# Mutating a minibinder against a Desulfonatronum nucleotidyltransferase substrate binding protein

The target was an HI0074-family nucleotidyltransferase substrate binding protein from Desulfonatronum.

Target sequence: MNHLLEESQRHLGELLTAVERCIYFLEGARSRVSWPLTGDELSARNKDLDLFTNLSAVNERYAKLQDTLGTAMRHAALLAGEPTENFLRVLAFFEKNRVLESVKDWQAMRALRNLAAHEYGTNYAITAEHFNAINSSTPVLYRMAAQFSRFCANNLAVTPSTSDFSRDVEGILQAWIER

Starting binder sequence: QDKKTIKRFLIAFFREFLRFRDALENGDFTPDGDFGDDDDDDFNPFDVEFYLRLFDILTPEDFDELYELLENE

The predicted pose of the binder on its target:
């Protein structure tokens, strides 16, 4: 049975590395965009490949970061001996432990992730509003990820499986804290 | 971690593993980001790889022990 515990700990370490990778690429794309966007700006720049490549990356990396963090929280809750069959209980546990500032904030970010499907580039006002909302919520998502990483290290003795992105992510998170 | 936490982990883990097995056998993999998640069935691609690896690692004896834990809960 100890091999199951070790395998679950290793898996959580891999998920933490994936979270760090998502933050690195999300911030890379996000930082190359001038915020906030307007519908008029997107319309005028509708053939700007660099802009829309970065926006596509922002959308995809935000969704992946939240999905990966949610999965990692479920596994961390398992390792802590907490119930995980109801994800709201997982969220409540991490709110209690001050990893999530609120379940409501998590659910709002979930809604943003879900609205990404089927948005056509031709409704530039709605597109701008979507990406501005993602950008505005990103610091909250980064803060949750940082608090989750500390929880795993301090309470579960689990750290990222590699350090490939750890220094870069530390710099990103520190810059947001200092604002 | 204490013995009570480890036991709770093993029980909850095995329930998740069985849920994964049932989804795999039925072909019911749905990415689900629904709003207000009260009960979340999603299996992230990293979870799929993890649970598939466990099929290779767990012995029949391991399964017997895990089923016994569930029955005695």
């Amino acid at each position: 049975m100890n091999h199951l515990l070790e395998e679950s700990q290793r898996h959580l370490g891999e998920l933490l590395t994936a979270v760090e990778r998502c933050i690195y690429f999300l911030e890379g794309a996000r930082s190359r965009v001038s915020w906030p966007l307007t519908g008029d700006e997107l319309s005028a720049r509708n053939k700007d490949l660099d802009l829309f490549t970065n926006l596509s990356a922002v959308n995809e990396r935000y969704a992946k970061l939240q999905d990966t963090l949610g999965t990692a929280m479920r596994h961390a809750a398992l390792l802590a001996g907490e119930p995980t069959e109801n994800f709201l209980r997982v969220l409540a546990f991490f709110e209690k432990n001050r990893v999530l500032e609120s379940v409501k904030d998590w659910q709002a970010m979930r809604a943003l992730r879900n609205l990404a499907a089927h948005e056509y580039g031709t409704n530039y006002a709605i597109t701008a509003e979507h990406f501005n909302a993602i950008n505005s919520s990103t610091p909250v998502l980064y803060r949750m990820a940082a608090q989750f990483s500390r929880f795993c290290a301090n309470n579960l003795a689990v750290t990222p499986s590699t350090s490939d992105f750890s220094r870069d992510v530390e710099g990103i998170l520190q810059a947001w804290i200092e604002r | 971690q204490d013995k009570k936490t480890i036991k709770r982990f093993l029980i909850a883990f095995f329930r998740e593993f069985l849920r994964f097995r049932d989804a795999l056998e039925n072909g019911d993999f749905t990415p689900d980001g629904d709003f207000g998640d009260d009960d979340d069935d999603d299996f992230n691609p990293f979870d799929v790889e993890f649970y598939l690896r466990l099929f290779d690692i767990l012995t029949p004896e391991d399964f017997d022990e895990l089923y016994e834990l569930l029955e005695n809960e």

All structures and binding effects described here were computed rather than measured.

## Gln1 to Met

The starting binder was the first template, the design against which a variant was judged. Its loop residue Gln1 hydrogen-bonded to the backbone of target Leu79. With Met there, predicted binding was equivalent, and the template was kept. The binder shifted and Met1 rested against target Leu5, perhaps trading a polar contact for a comparable hydrophobic one.

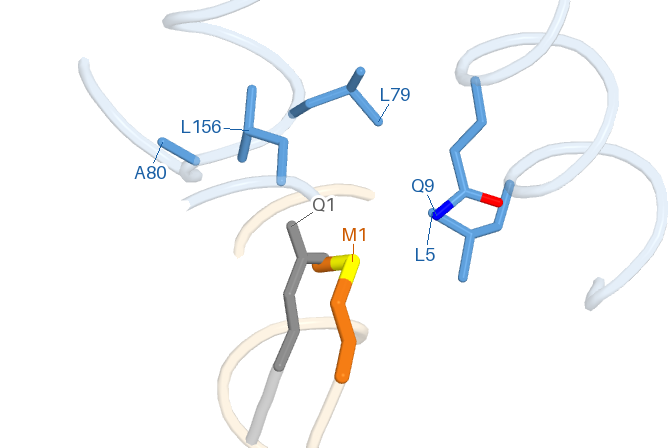
Gln1 to Met, with the old side chain gray, the new one orange, and target residues including Leu5 and Leu79 blue. Dashes in these pictures mark polar contacts in a single prediction; the text counts only contacts that most of the models share.

## Asn44 to Ser

Binder Asn44, in a loop, lay against target Thr71. Ser left computed binding flat and was not retained. Its hydroxyl added a hydrogen bond to Thr71, but binder Gln1 and Arg8 lost their bonds to the target backbone, which may have offset the gain.

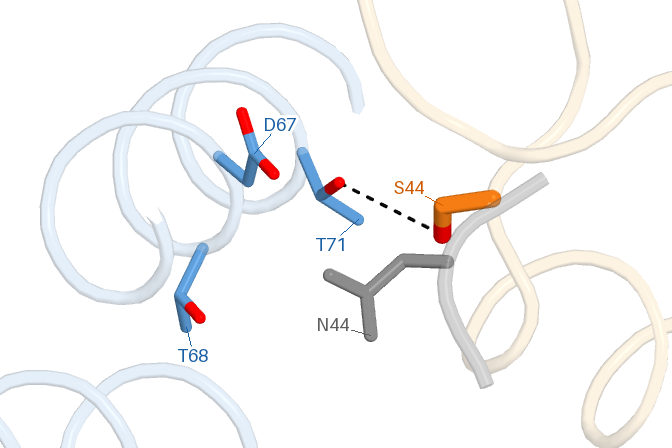
Asn44 to Ser beside target Asp67, Thr68 and Thr71.

## Leu66 to Lys

Leu66, in the binder's third helix, touched target Met1 and Leu4. The Lys variant's affinity was estimated to be lower than the template's, so Leu stayed. Lys66 reached only Met1, suggesting that a flexible, charged side chain covered this hydrophobic patch poorly.

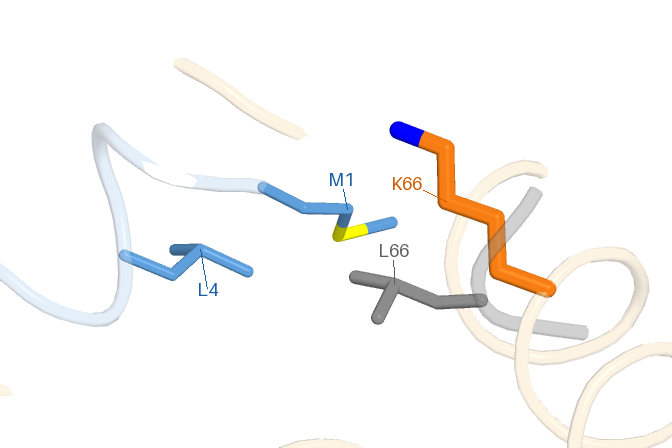
Leu66 to Lys near target Met1 and Leu4.

## Leu58 to Lys

Binder Leu58 also contacted target Leu4, from a loop. Lys was predicted to diminish affinity sharply and was dropped. The variant could not be placed reliably on the target, so its contacts were unknown. The cost of burying a charge beside Leu4 is a plausible cause.

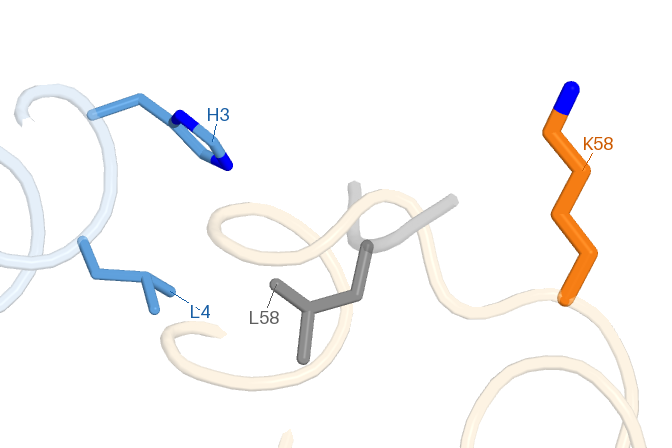
Leu58 to Lys, overlaid on the template's pose, with target His3 and Leu4.

## Glu65 to Gln

Glu65, in the binder's third helix, leaned on target Met1. Gln was modelled as equivalent to the template and was not adopted. It kept the Met1 contact, so the negative charge probably mattered little.

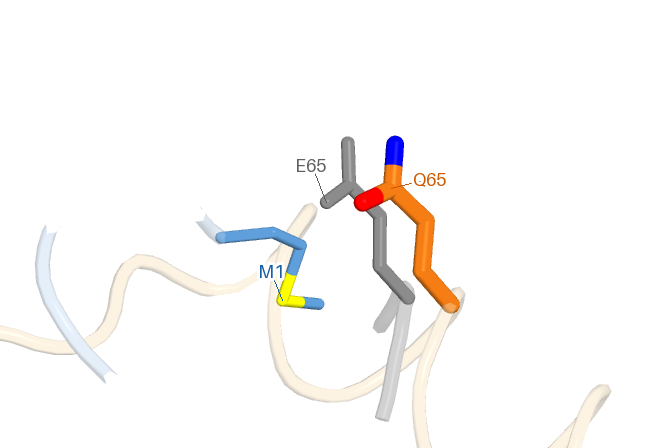
Glu65 to Gln next to target Met1.

## Gly33 to Met

Gly33, in a binder loop, only grazed target Arg113. With Met, predicted binding was flat, and the template stood. Although the binder moved, Met33 found no lasting partner, so its added hydrophobic surface apparently went unused.

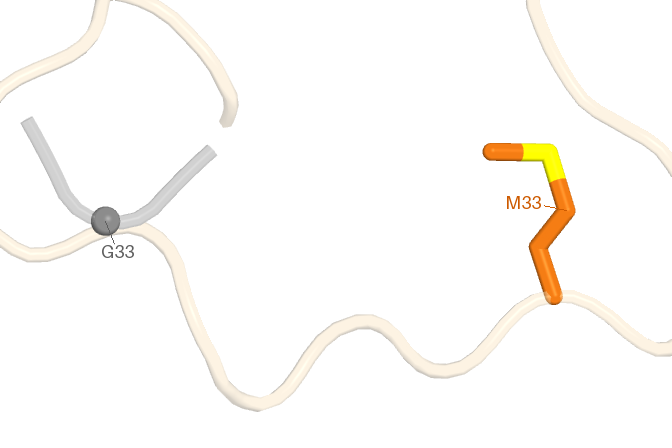
Gly33 to Met, with the template overlaid on the new pose and no target residue near enough to draw.

## Asp38 to Glu

Binder loop residue Asp38 had no consistent contact with the target. The Glu variant's affinity was estimated to be close to the template's, and Asp remained. In a shifted pose, the longer acid just brushed target Asn114, probably too lightly to matter.

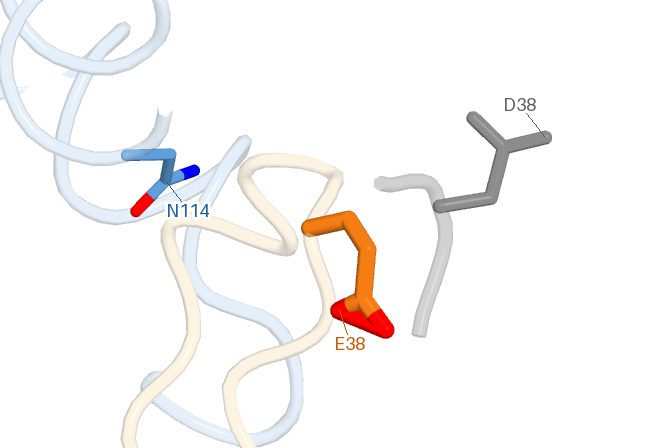
Asp38 to Glu near target Asn114, with the template overlaid on the new pose.

## Phe9 to Met

Phe9, in the binder's first helix, nestled among target Leu4, Leu5, Ser8, Leu78 and Leu79. Met appeared to diminish modelled affinity and was discarded. Of those partners it kept only Leu5 and Leu79, while binder Phe13 picked up target Ser8, His75 and Leu78. The broad ring at position 9 likely filled this leucine-rich site better than a slender chain.

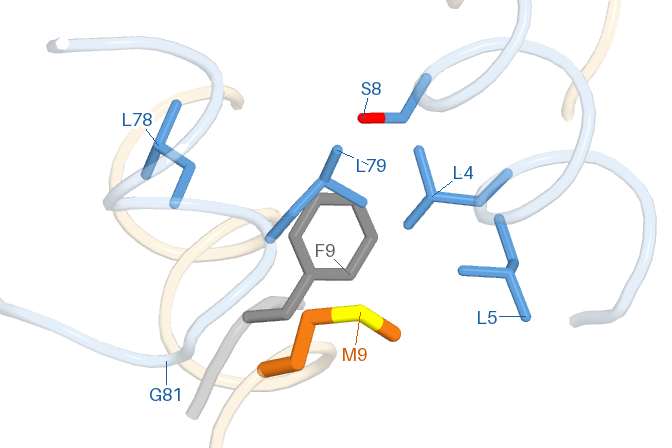
Phe9 to Met among target Leu4, Leu5, Ser8, Leu78 and Leu79.

## Asp47 to Phe

Asp47, in the binder's second helix, hydrogen-bonded to target His11 and His75. Predicted binding with Phe was weaker than the template's, so Asp was kept. The ring lay against target Arg74 and His75, but that packing apparently could not replace the carboxylate's hydrogen bonds.

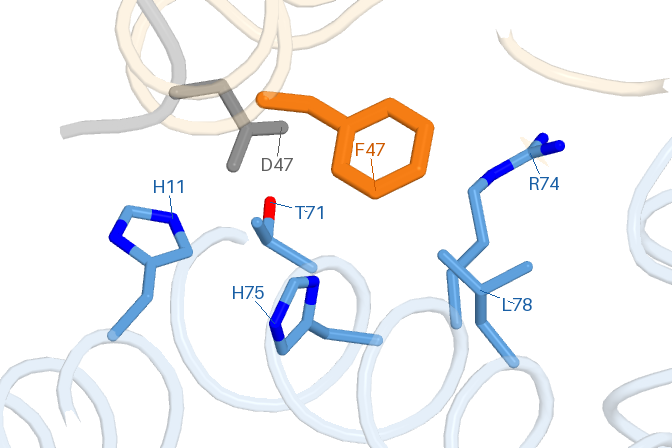
Asp47 to Phe with target His11, Arg74 and His75.

## Leu66 to Val

Binder Leu66, which spanned target Met1 and Leu4, was next changed to Val. Computed binding went down, and the template was retained. The pose shifted and Val66 touched only Met1. Both Val and Lys lost Leu4, suggesting that this position needed reach as well as hydrophobicity.

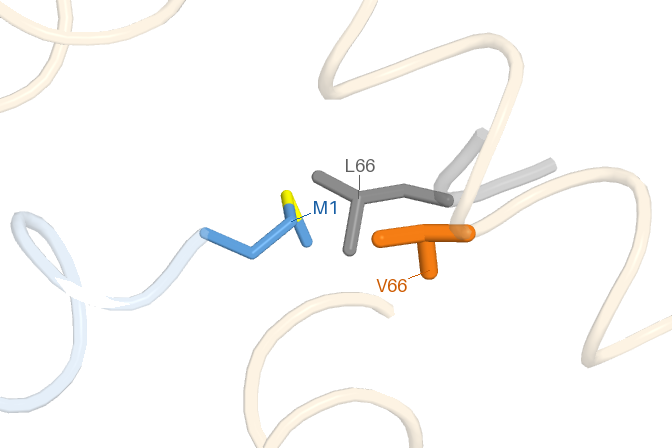
Leu66 to Val beside target Met1, with the template overlaid on the new pose.

## Asp47 to Met

Binder Asp47, the partner of target His11 and His75, was replaced with Met. This variant's affinity was estimated to be lower than the template's, and it was set aside. Met47 settled against target Thr71. Like Phe, it gave up the histidine hydrogen bonds, the likely cause of both losses.

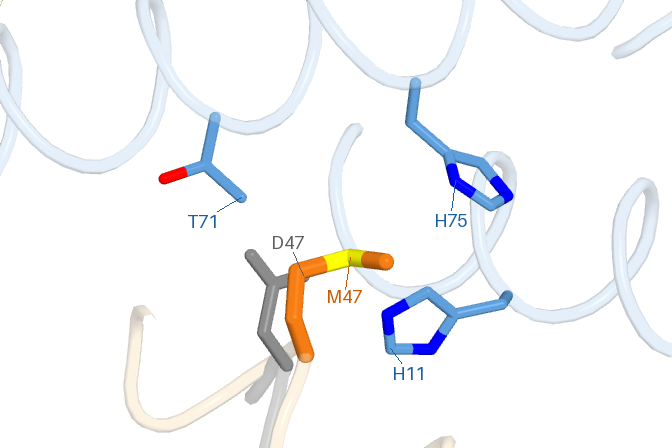
Asp47 to Met with target His11, Thr71 and His75.

## Glu16 to Pro

Glu16, in the binder's first helix, formed a salt bridge with target Arg74 and touched target Leu78. Pro was predicted to diminish affinity greatly and was rejected. No trustworthy pose emerged. Proline removes the charge and also tends to break helices, so either effect could have been responsible.

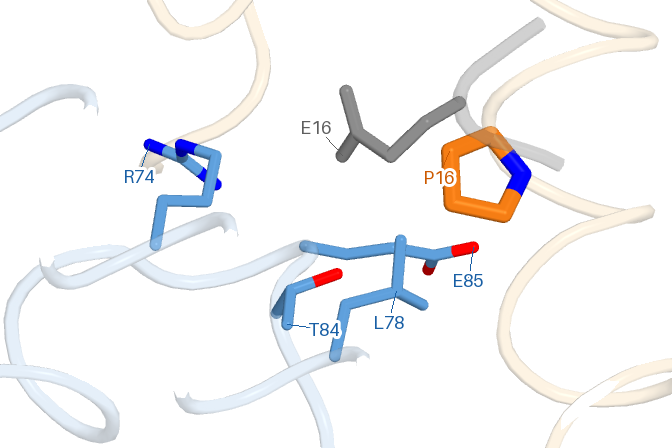
Glu16 to Pro near target Arg74, Leu78, Thr84 and Glu85.

## Phe46 to Asp

Phe46, in the binder's second helix, rested on target Leu15 and Ala18. Predicted binding with Asp was stronger, and this variant became the template. Asp46 formed a salt bridge with target Lys64. Pairing with that positive charge was apparently worth more than the ring's hydrophobic contacts, a reason to look beyond a residue's current partners.

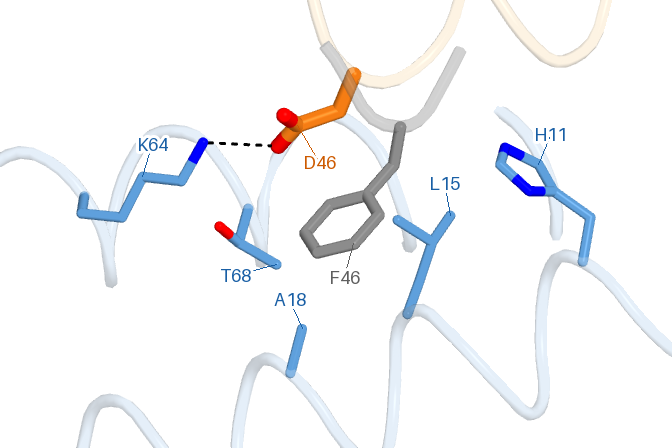
Phe46 to Asp with target Leu15, Ala18 and Lys64.

## Glu25 to Ala

Glu25, in the first helix of the Asp46 template, made no persistent target contact. Ala left computed binding flat and was not carried forward. It did not engage the target either, which probably explains the indifference.

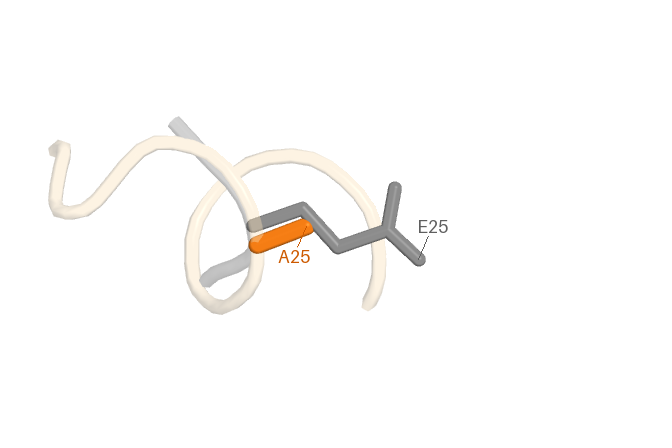
Glu25 to Ala, with no target residue close enough to show.

## Asp34 to Gln

Binder loop residue Asp34 also lacked a stable partner on the target. The Gln variant's affinity was estimated to be near the template's, so Asp stayed. Gln34 found no partner either, suggesting that the charge mattered little in this template.

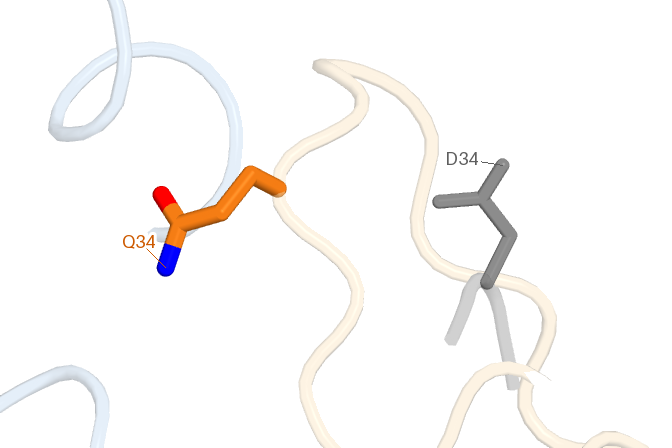
Asp34 to Gln, with the template overlaid on the new pose and no target residue within drawing range.

## Ile57 to Lys

Ile57, in the binder's second helix, sat against target His3 and Glu7. Lys seemed to leave predicted affinity intact, and the template was unchanged. Lys57 made a salt bridge with Glu7 but gave up the isoleucine's packing, plausibly an even exchange.

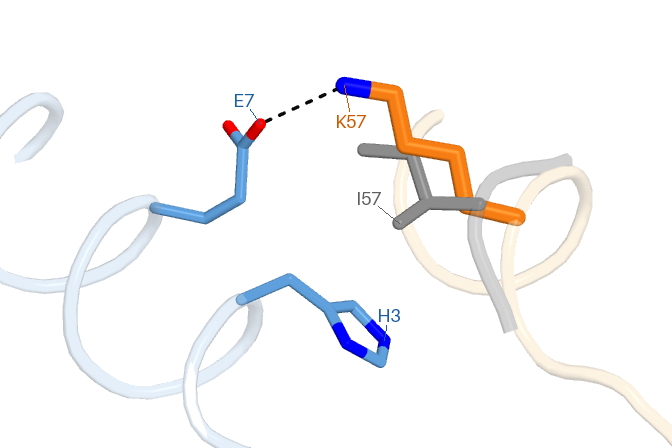
Ile57 to Lys beside target His3 and Glu7.

## Phe13 to Ser

Phe13, in the binder's first helix, touched target Leu4. Modelled binding with Ser was stronger than the template's, and the mutation was kept alongside Asp46. Ser13 still touched Leu4, while binder Leu10, Leu54 and Leu58 gained contacts with target Asn2, Glu7 and His3, respectively. Others were lost, including those of binder Leu10 and Asp62 with target Met1. Removing bulk may have let the target's N-terminus settle better, though the contacts alone do not establish this.

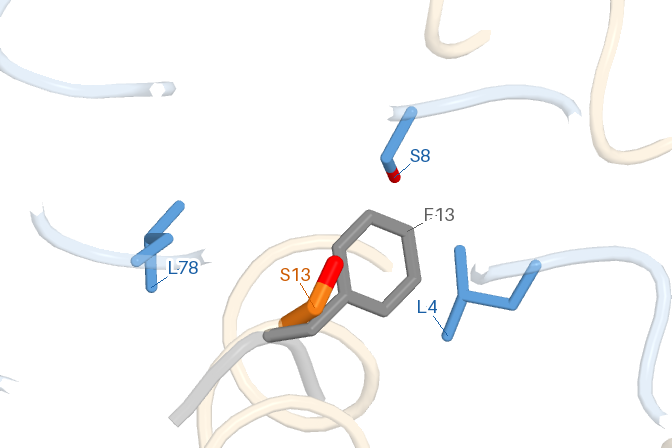
Phe13 to Ser with target Leu4, Ser8 and Leu78.

## The design with Phe13 to Ser and Phe46 to Asp

The best design overall carried these two mutations. It had a confidently modelled interface and was predicted to bind far more strongly than the starting binder.

Final binder sequence: QDKKTIKRFLIASFREFLRFRDALENGDFTPDGDFGDDDDDDFNPDDVEFYLRLFDILTPEDFDELYELLENE

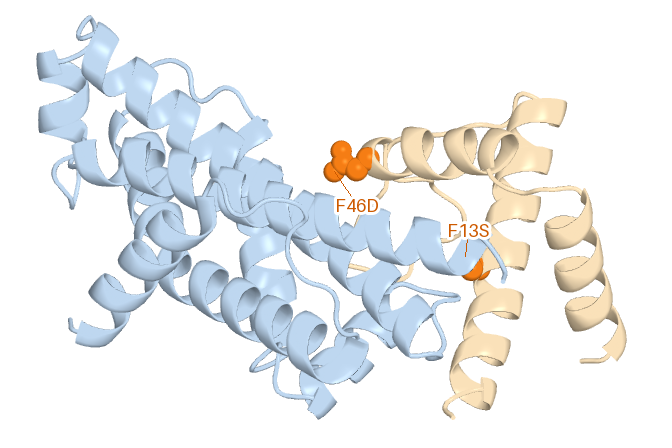
The whole complex, with the target pale blue, the binder pale orange, and binder Ser13 and Asp46 as orange spheres.

## What this target wants from a binder

The predictions favored hydrophobic cover for target Leu4, Leu5, Leu78 and Leu79, supplied by an aromatic ring at binder position 9 and leucines at 58 and 66. Nearby, at binder position 13, small Ser was preferred to Phe.

They also favored acids facing the target's histidines and basic residues: binder Asp47 with His11 and His75, Asp46 with Lys64, and probably Glu16 with Arg74, although only Pro was tried there. In the final model, binder Phe50 lay against target Glu7, Ser8, His11 and His75, and binder Phe35 against a patch including target Phe87 and Trp106, but neither ring was tested by mutation.

Binder positions 1, 25, 33, 34, 38, 44, 57 and 65 tolerated the mutations tried, though Asp34 later formed a salt bridge with target Arg110 and might be less forgiving in the final design. The predictions argued against Met at binder position 9, Lys at 58 or 66, the shorter Val at 66, hydrophobic replacements for Asp47, and Pro at 16.